Designing a minibinder against a hydrogenase maturation protease

How can a small protein grip a surface where oily side chains, exposed backbone and charges of both signs lie close together? That is the problem posed by this site on a hydrogenase maturation protease from Actinomycetota. Covering the nonpolar patches also displaces water from their polar neighbours, which then need new partners. Every structure and binding effect described here is calculated, with none measured.

The target sequence is: MTTRILVAGIGNIFLGDDGFGSEVVRNAELPQDDPTVQVIDYGIRGMHLAYDLLEEWDTLVLVDAVPSQGHPGTLHVFQADHDSSPEANGLDGHSMDPAAVFASLRALGGQPPYTVVVGCEAGSVQEGIGLTEPVAQAVPRAARAVEEIVAALHGATSPTAETGC

The starting binder, of 85 residues and largely helical, is: SPKFIKLTEEDKRIREELINLYVAIVLAFVKGTAAEKKIERAIELLKRLYEKYKGEGVEGFLDSLQSRIDAYEKDYEEVMAKLNQ

Folding the sequences together gives this model.
């Protein structure tokens, strides 16, 4: 059985570097005709993401801008820890918080799947259109990271590949 | 080099209306009430932003607007299909 993977770009495209997730999913070259891999730009539509996660997904790949630790454009790839999530506010239409999505999913009777975060340290989240230079330069690297994650997950579930190709 | 465009006051008003429409559309789906006019309005506003910024060198933003338009068009078709059952 092939791993079912949802790749979700999230963030507010009206807030500068918070548009990172949307840009990455646009640039990721993933199969368009494979129902086991879905690539969706959710933006700030947290309730839609929560509803989609009620389906049987094996892995969520979440692509998002993260608060800066002093080095805008730096990529972080990590597993989300669903067991120690802080108290989340409810979903509203003004921001996209992954913790609020997962809280909504649980309220709907679902459970978060295994989740890998591909995060980029934001430089600026001013009201405006466009990414800062360091974050824009990270987009192709993040897109390649997403592609590699998906391929690795599918390779782990497709053991019939022959060596020596 | 990357381009950054500050939102105009009109853009901020459109952004707020789009947020309010999204919340209202989700609520309509939960309550089983009519959403099609709200969806049409959201599409109209997204297309207005698309035309405003077309040719301004912000292709990622335009692609994201188109993705949201496409998602709303699918929601509209689903609503109409259920009404015709």
């Amino acid at each position: 059985m092939t791993t079912r993977i949802l790749v979700a770009g999230i963030g507010n495209i009206f807030l500068g570097d918070d548009g990172f997730g949307s840009e990455v999913v646009r640039n990721a070259e993933l199969p368009q005709d494979d129902p086991t891999v879905q690539v969706i730009d959710y933006g700030i539509r947290g309730m839609h993401l929560a509803y989609d996660l009620l389906e049987e997904w094996d892995t969520l790949v979440l692509v998002d801008a993260v608060p800066s630790q002093g080095h805008p454009g730096t990529l972080h790839v990590f597993q989300a820890d669903h067991d120690s999530s802080p108290e989340a506010n409810g979903l509203d239409g003004h921001s996209m918080d992954p913790a609020a999505v997962f809280a909504s999913l649980r309220a709907l009777g679902g459970q978060p799947p295994y989740t890998v975060v591909v995060g980029c340290e934001a430089g600026s989240v001013q009201e405006g259109i466009g990414l800062t230079e360091p974050v824009a330069q990270a987009v192709p690297r993040a897109a390649r990271a997403v592609e590699e994650i998906v391929a690795a997950l599918h390779g782990a579930t497709s053991p019939t590949a022959e060596t020596g190709c | 080099s990357p381009k950054f465009i500050k939102l105009t006051e009109e853009d901020k008003r459109i952004r707020e209306e789009l947020i309010n429409l999204y919340v209202a559309i989700v609520l309509a789906f939960v309550k089983g009430t009519a959403a099609e006019k709200k969806i049409e309005r959201a599409i109209e506003l997204l297309k207005r932003l698309y035309e405003k910024y077309k040719g301004e060198g912000v292709e990622g933003f335009l692609d994201s607007l188109q993705s949201r338009i496409d998602a709303y068009e699918k929601d509209y078709e689903e609503v109409m299909a259920k009404l015709n059952q």

Each variant makes one substitution in the running best, initially the starting binder, and is compared with it.

What happens with Asp75Asn, in the binder's third helix, where the aspartate only grazes target His48?

Prediction: The variant is far inferior by the score, and no reliable bound arrangement emerges. Asparagine keeps the size but drops the charge, so that charge may matter, although so faint a contact does not explain so large a loss.

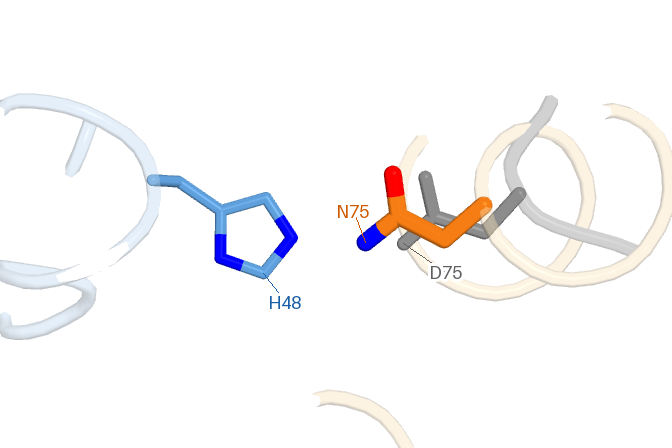
Asp75Asn near target His48, overlaid on the earlier design's pose, with the old side chain gray, the new one orange and target residues blue. The close-ups each come from a single predicted structure, whose polar contacts are dashed; a bond that most other predictions lack is treated as absent in the text.

How does Tyr53Thr fare in the second helix, where the tyrosine rests against target Ile129?

Prediction: This substitution is predicted to be severely damaging, and the binder cannot be placed with confidence. Threonine is probably too short to cover Ile129, and its branched side chain is also less suited to a helix.

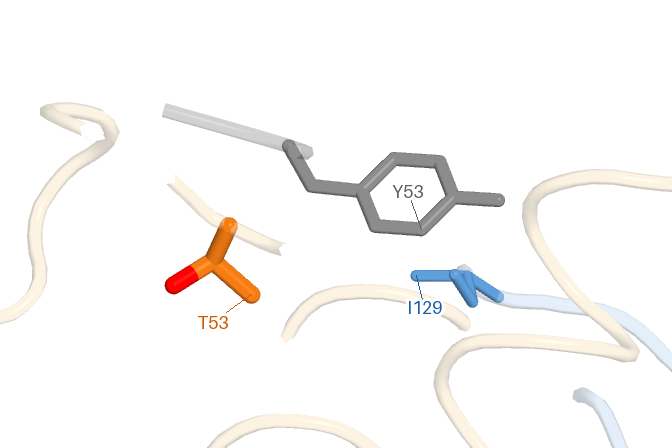
Tyr53Thr and target Ile129, with the variant overlaid on the earlier pose.

What about Ala71Asp, at a third-helix position that lightly brushes target Arg45?

Prediction: The variant is superior by the score and becomes the running best. Asp71 forms a salt bridge with Arg45, offering a countercharge that alanine cannot. That gain appears to outweigh the loss of a hydrogen bond from binder Tyr22 to the backbone of target His48.

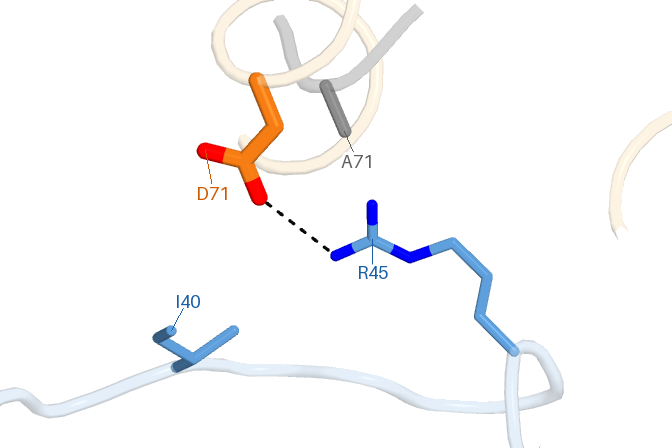
Ala71Asp with target Ile40 and Arg45.

Gly60, in the third helix, makes only glancing contact with target Glu23 and Arg26. What does Gly60Lys do?

Prediction: It is predicted to be damaging, so glycine stays. Lys60 lies against Glu23 and forms a salt bridge with it, and its backbone hydrogen-bonds to Arg26, while binder Tyr22 stops packing against target His48. The new charge pair may be too weak to pay for immobilizing a flexible lysine near the positive Arg26.

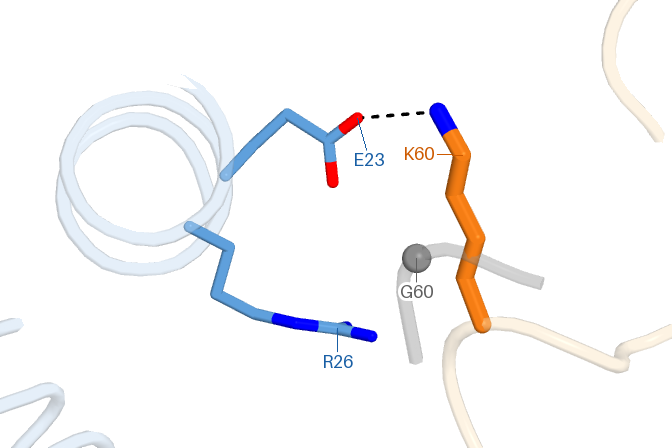
Gly60Lys with target Glu23 and Arg26.

Lys12, in the first helix, forms a salt bridge with target Glu127. How does Lys12Tyr compare?

Prediction: By the score it is greatly inferior, and lysine is retained. The tyrosine packs against Glu127 and hydrogen-bonds to it, and binder Tyr22 gains a hydrogen bond to the backbone of target Arg45. These neutral interactions apparently cannot replace a positive charge beside the glutamate.

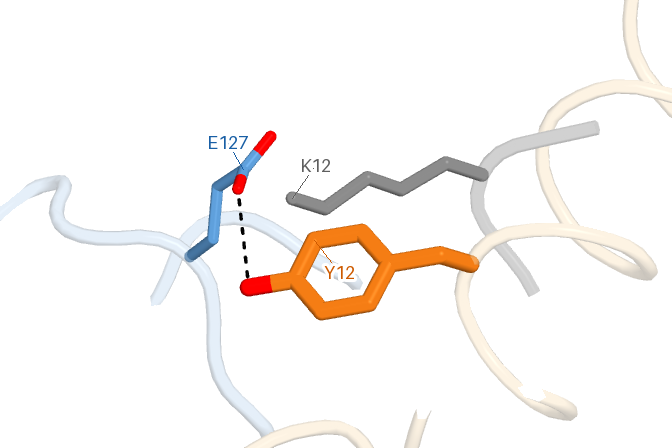
Lys12Tyr with target Glu127.

What follows from Phe4Ile, in the binder's N-terminal loop, where the ring lies across target Gln126, Gly128 and Ile129?

Prediction: The result is inferior by the score and is set aside. Of those partners, Ile4 keeps only Gly128. Elsewhere, binder Val23 gains packing with target Met47 and binder Tyr22 loses it with target His48. A flat ring probably covers this glycine-containing loop better than a compact, branched side chain does.

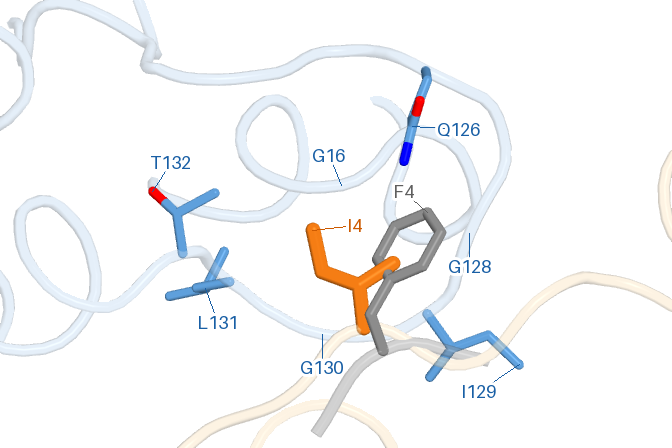
Phe4Ile beside target residues including Gln126, Gly128, Ile129 and Gly130.

Phe61, in the third helix, nestles against target Ile13, Phe14 and Ile129. What is the effect of Phe61Leu?

Prediction: Heavy damage is predicted, and phenylalanine remains. Leucine still reaches Ile13 and Ile129 but misses Phe14, and binder Val58 loses touch with Ile129. Being hydrophobic seems insufficient here, as the larger ring probably fills out the cluster and supplies an aromatic partner for Phe14.

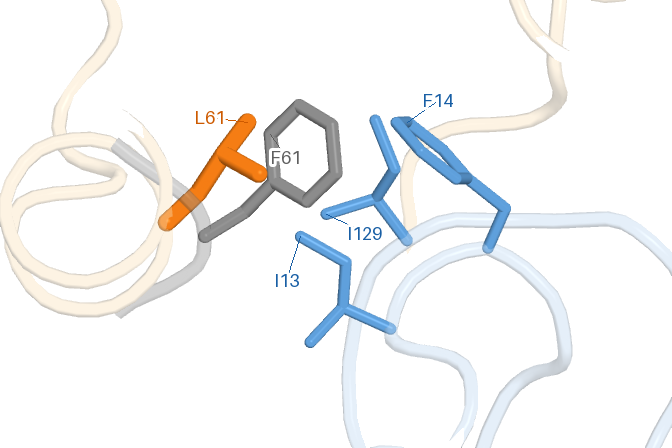
Phe61Leu with target Ile13, Phe14 and Ile129.

How does the binder respond to Phe29Tyr, in the first helix, where the ring leans on target Tyr51?

Prediction: The substitution is predicted to be damaging and is dropped. Tyr29 holds no consistent contact with the target. Its added hydroxyl may favor a position in water, drawing the ring away from Tyr51.

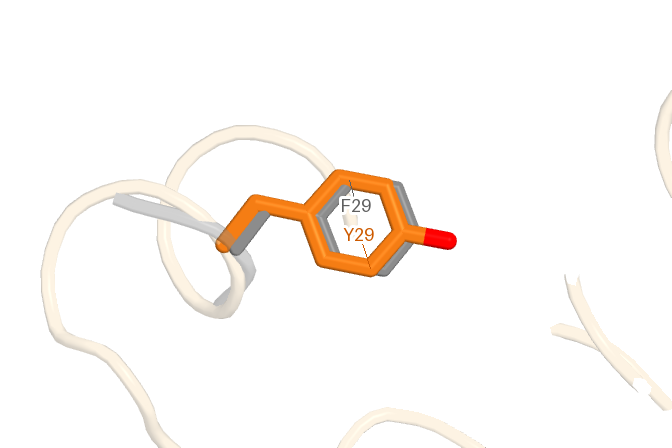
Phe29Tyr, with the old binder overlaid on the new pose and no target residue near enough to draw.

Leu7, in the N-terminal loop, sits against target Phe14, Glu127, Gly128 and Ile129. What comes of Leu7Thr?

Prediction: This variant is inferior by the score, by a wide margin, and its placement on the target is uncertain. Leucine spans the space between Phe14 and the loop carrying Ile129. The shorter, more polar threonine probably leaves that space poorly filled.

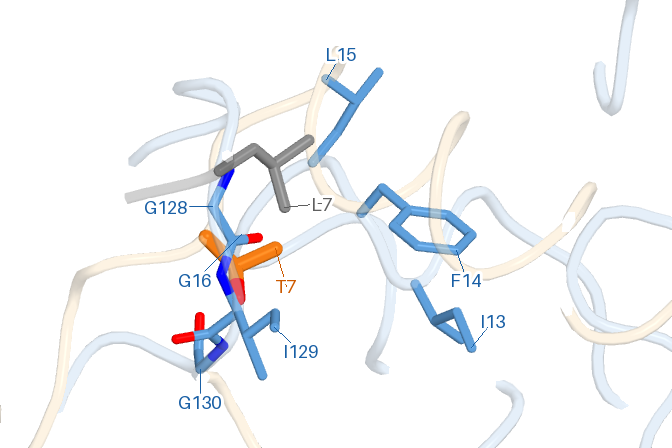
Leu7Thr overlaid on the earlier pose, with target residues including Phe14, Gly128 and Ile129.

What does Arg68Tyr do in the third helix, where the arginine contacts target Ile13 and Arg45, close to the latter's positive charge?

Prediction: It is predicted to be strongly advantageous, and it joins Asp71 in the running best. Tyr68 packs against target Ile13, Asp41, Tyr42 and Arg45, and hydrogen-bonds to Ser22, Asp41 and the backbone of Gly43. The benefit probably combines relief of charge repulsion with a good fit for both ring and hydroxyl, though this variant cannot separate the two.

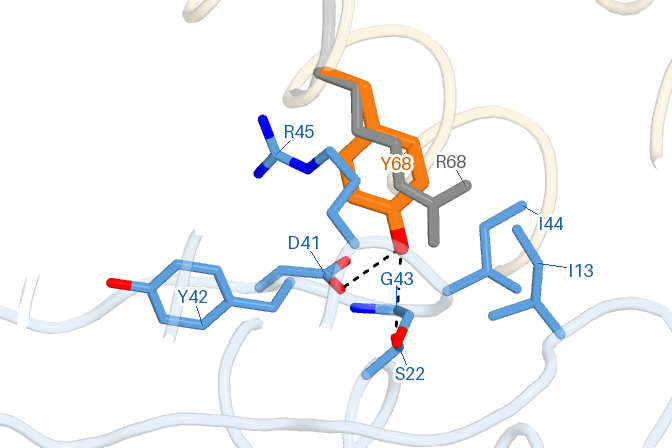
Arg68Tyr with target residues including Ile13, Ser22, Asp41, Gly43 and Arg45.

Val23, in the first helix, just reaches target Met47, Leu91 and Gly93. How does Val23Ile turn out?

Prediction: The substitution is predicted to be tolerated, with no clear gain, so valine stays. Ile23 packs against Met47 and Gly93, while binder Ile19 loses its contact with Gly93. One contact may simply be traded for another.

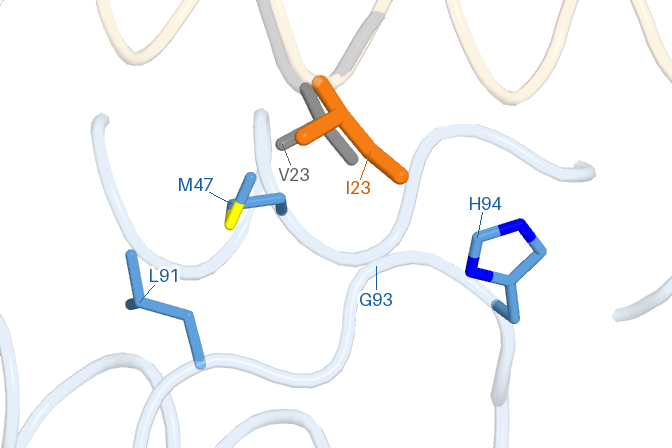
Val23Ile with target Met47, Leu91, Gly93 and His94.

What happens with Tyr22Asp, in the first helix, where the ring now lies against target Ile44, Arg45 and His48?

Prediction: The variant is superior by the score and takes over as the running best. Asp22 packs against Arg45 and Met47, and hydrogen-bonds to the His48 side chain and the backbone of Gly46, Met47 and His48. These last residues begin a target helix, whose free backbone NH groups suit a carboxylate, so capping the helix is a likely reason.

The surroundings adjust too. Binder Ile25 now packs against target His48, and binder Asp75 gains a hydrogen bond to it as binder Tyr72 loses one. Binder Tyr68 exchanges its hydrogen bond to target Gly43 for packing.

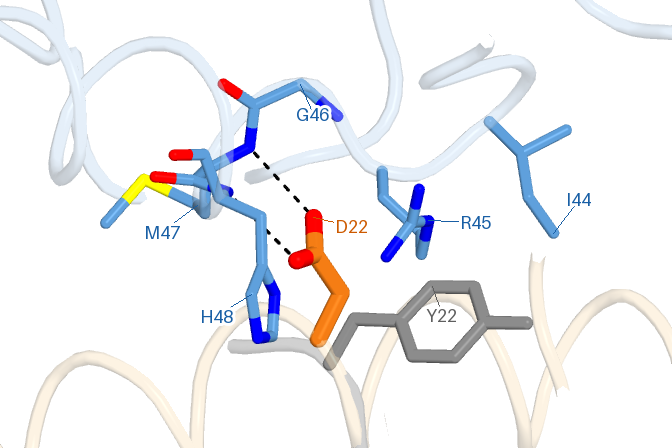
Tyr22Asp with target Ile44, Arg45, Gly46, Met47 and His48.

Lys3, in the N-terminal loop, skims target Ile129 and Gly130. What is the effect of Lys3Gln?

Prediction: The two designs are about level by the score, and lysine is kept. Glutamine makes the same faint contacts, while binder Pro2 loses its packing with target Glu133. This side chain probably faces mostly water, where its charge matters little.

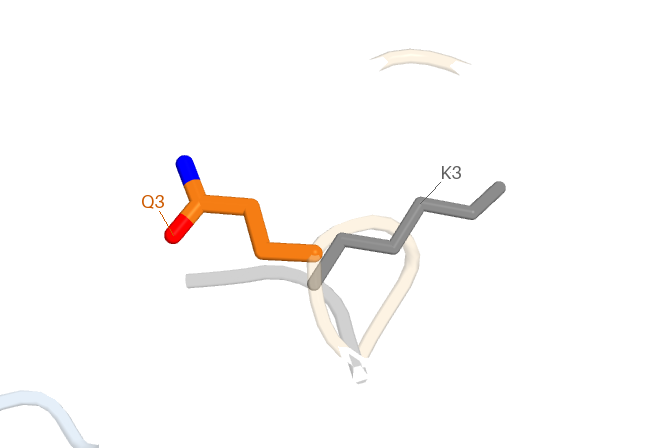
Lys3Gln, with no target residue near enough to draw.

What about Val23Phe, where the valine lightly touches target Met47, Leu91, Asp92 and Gly93?

Prediction: Phenylalanine is predicted to be tolerated without benefit, leaving the running best unchanged. It packs against Met47 alone, which suggests room for a ring but no pocket that rewards one.

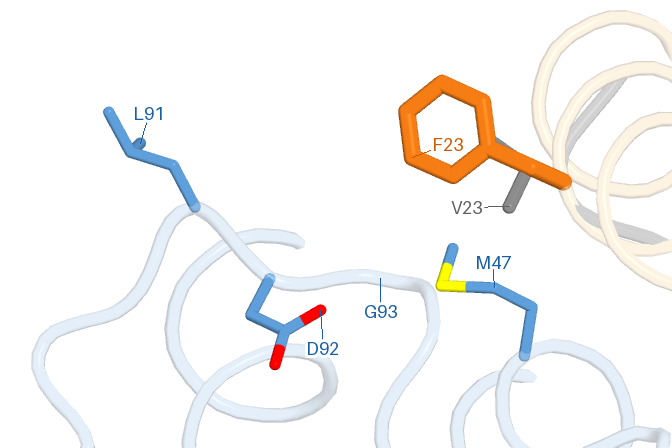
Val23Phe with target Met47, Leu91, Asp92 and Gly93.

How does Val23Arg fare, starting from those same light contacts?

Prediction: The score shows essentially no change, and valine again stays. Arg23 packs against target Met47 and hydrogen-bonds to the backbone of Leu91, while binder Glu16 gains packing with target His94. With isoleucine, phenylalanine and arginine all comparable to valine, this looks like a permissive edge of the interface.

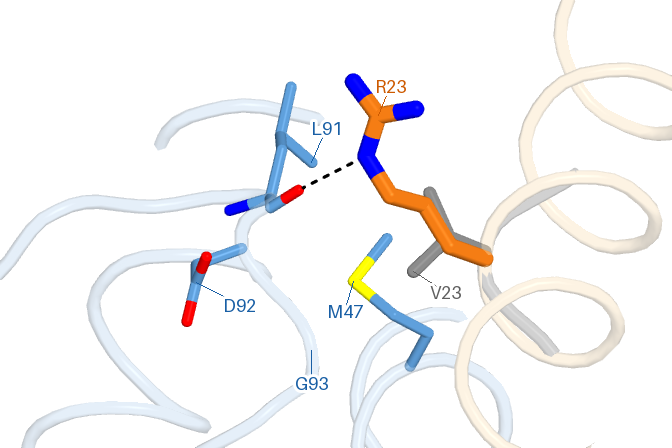
Val23Arg with target Met47, Leu91, Asp92 and Gly93.

The best design overall carries Tyr22Asp, Arg68Tyr and Ala71Asp. It is far superior to the starting binder by the score, and its interface is predicted with confidence.

Its sequence is: SPKFIKLTEEDKRIREELINLDVAIVLAFVKGTAAEKKIERAIELLKRLYEKYKGEGVEGFLDSLQSYIDDYEKDYEEVMAKLNQ

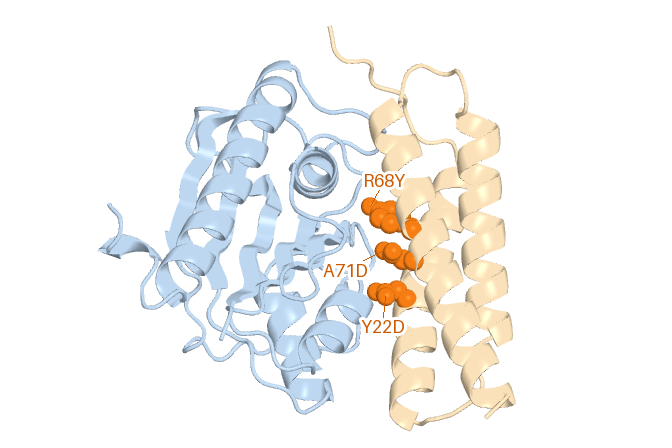
The whole final complex, with the target pale blue, the binder pale orange and side chains that differ from the start as orange spheres.

What, then, does this target want from a binder? The predictions favor ample hydrophobic cover around target Ile13, Phe14 and Ile129, supplied by binder Leu7, Tyr53 and Phe61, with Phe4 lying along the adjacent loop. Binder Ile5 also makes a backbone hydrogen bond with Ile129, and binder Phe29 provides a nonpolar ring for target Tyr51.

Around target Arg45 through His48, the predictions favor short acidic side chains: binder Asp22 at the helix start, Asp71 opposite Arg45 and Asp75 near His48. They also favor tyrosine at binder position 68, reaching target Ser22 and Asp41, and a positive side chain at binder position 12, facing target Glu127.

Binder positions 3 and 23 accept the alternatives tried, with no predicted gain. The predictions argue against shrinking the hydrophobic anchors, neutralizing binder Lys12 or Asp75, adding a hydroxyl to binder Phe29, replacing binder Gly60 with lysine, or keeping a positive charge at binder position 68 beside target Arg45.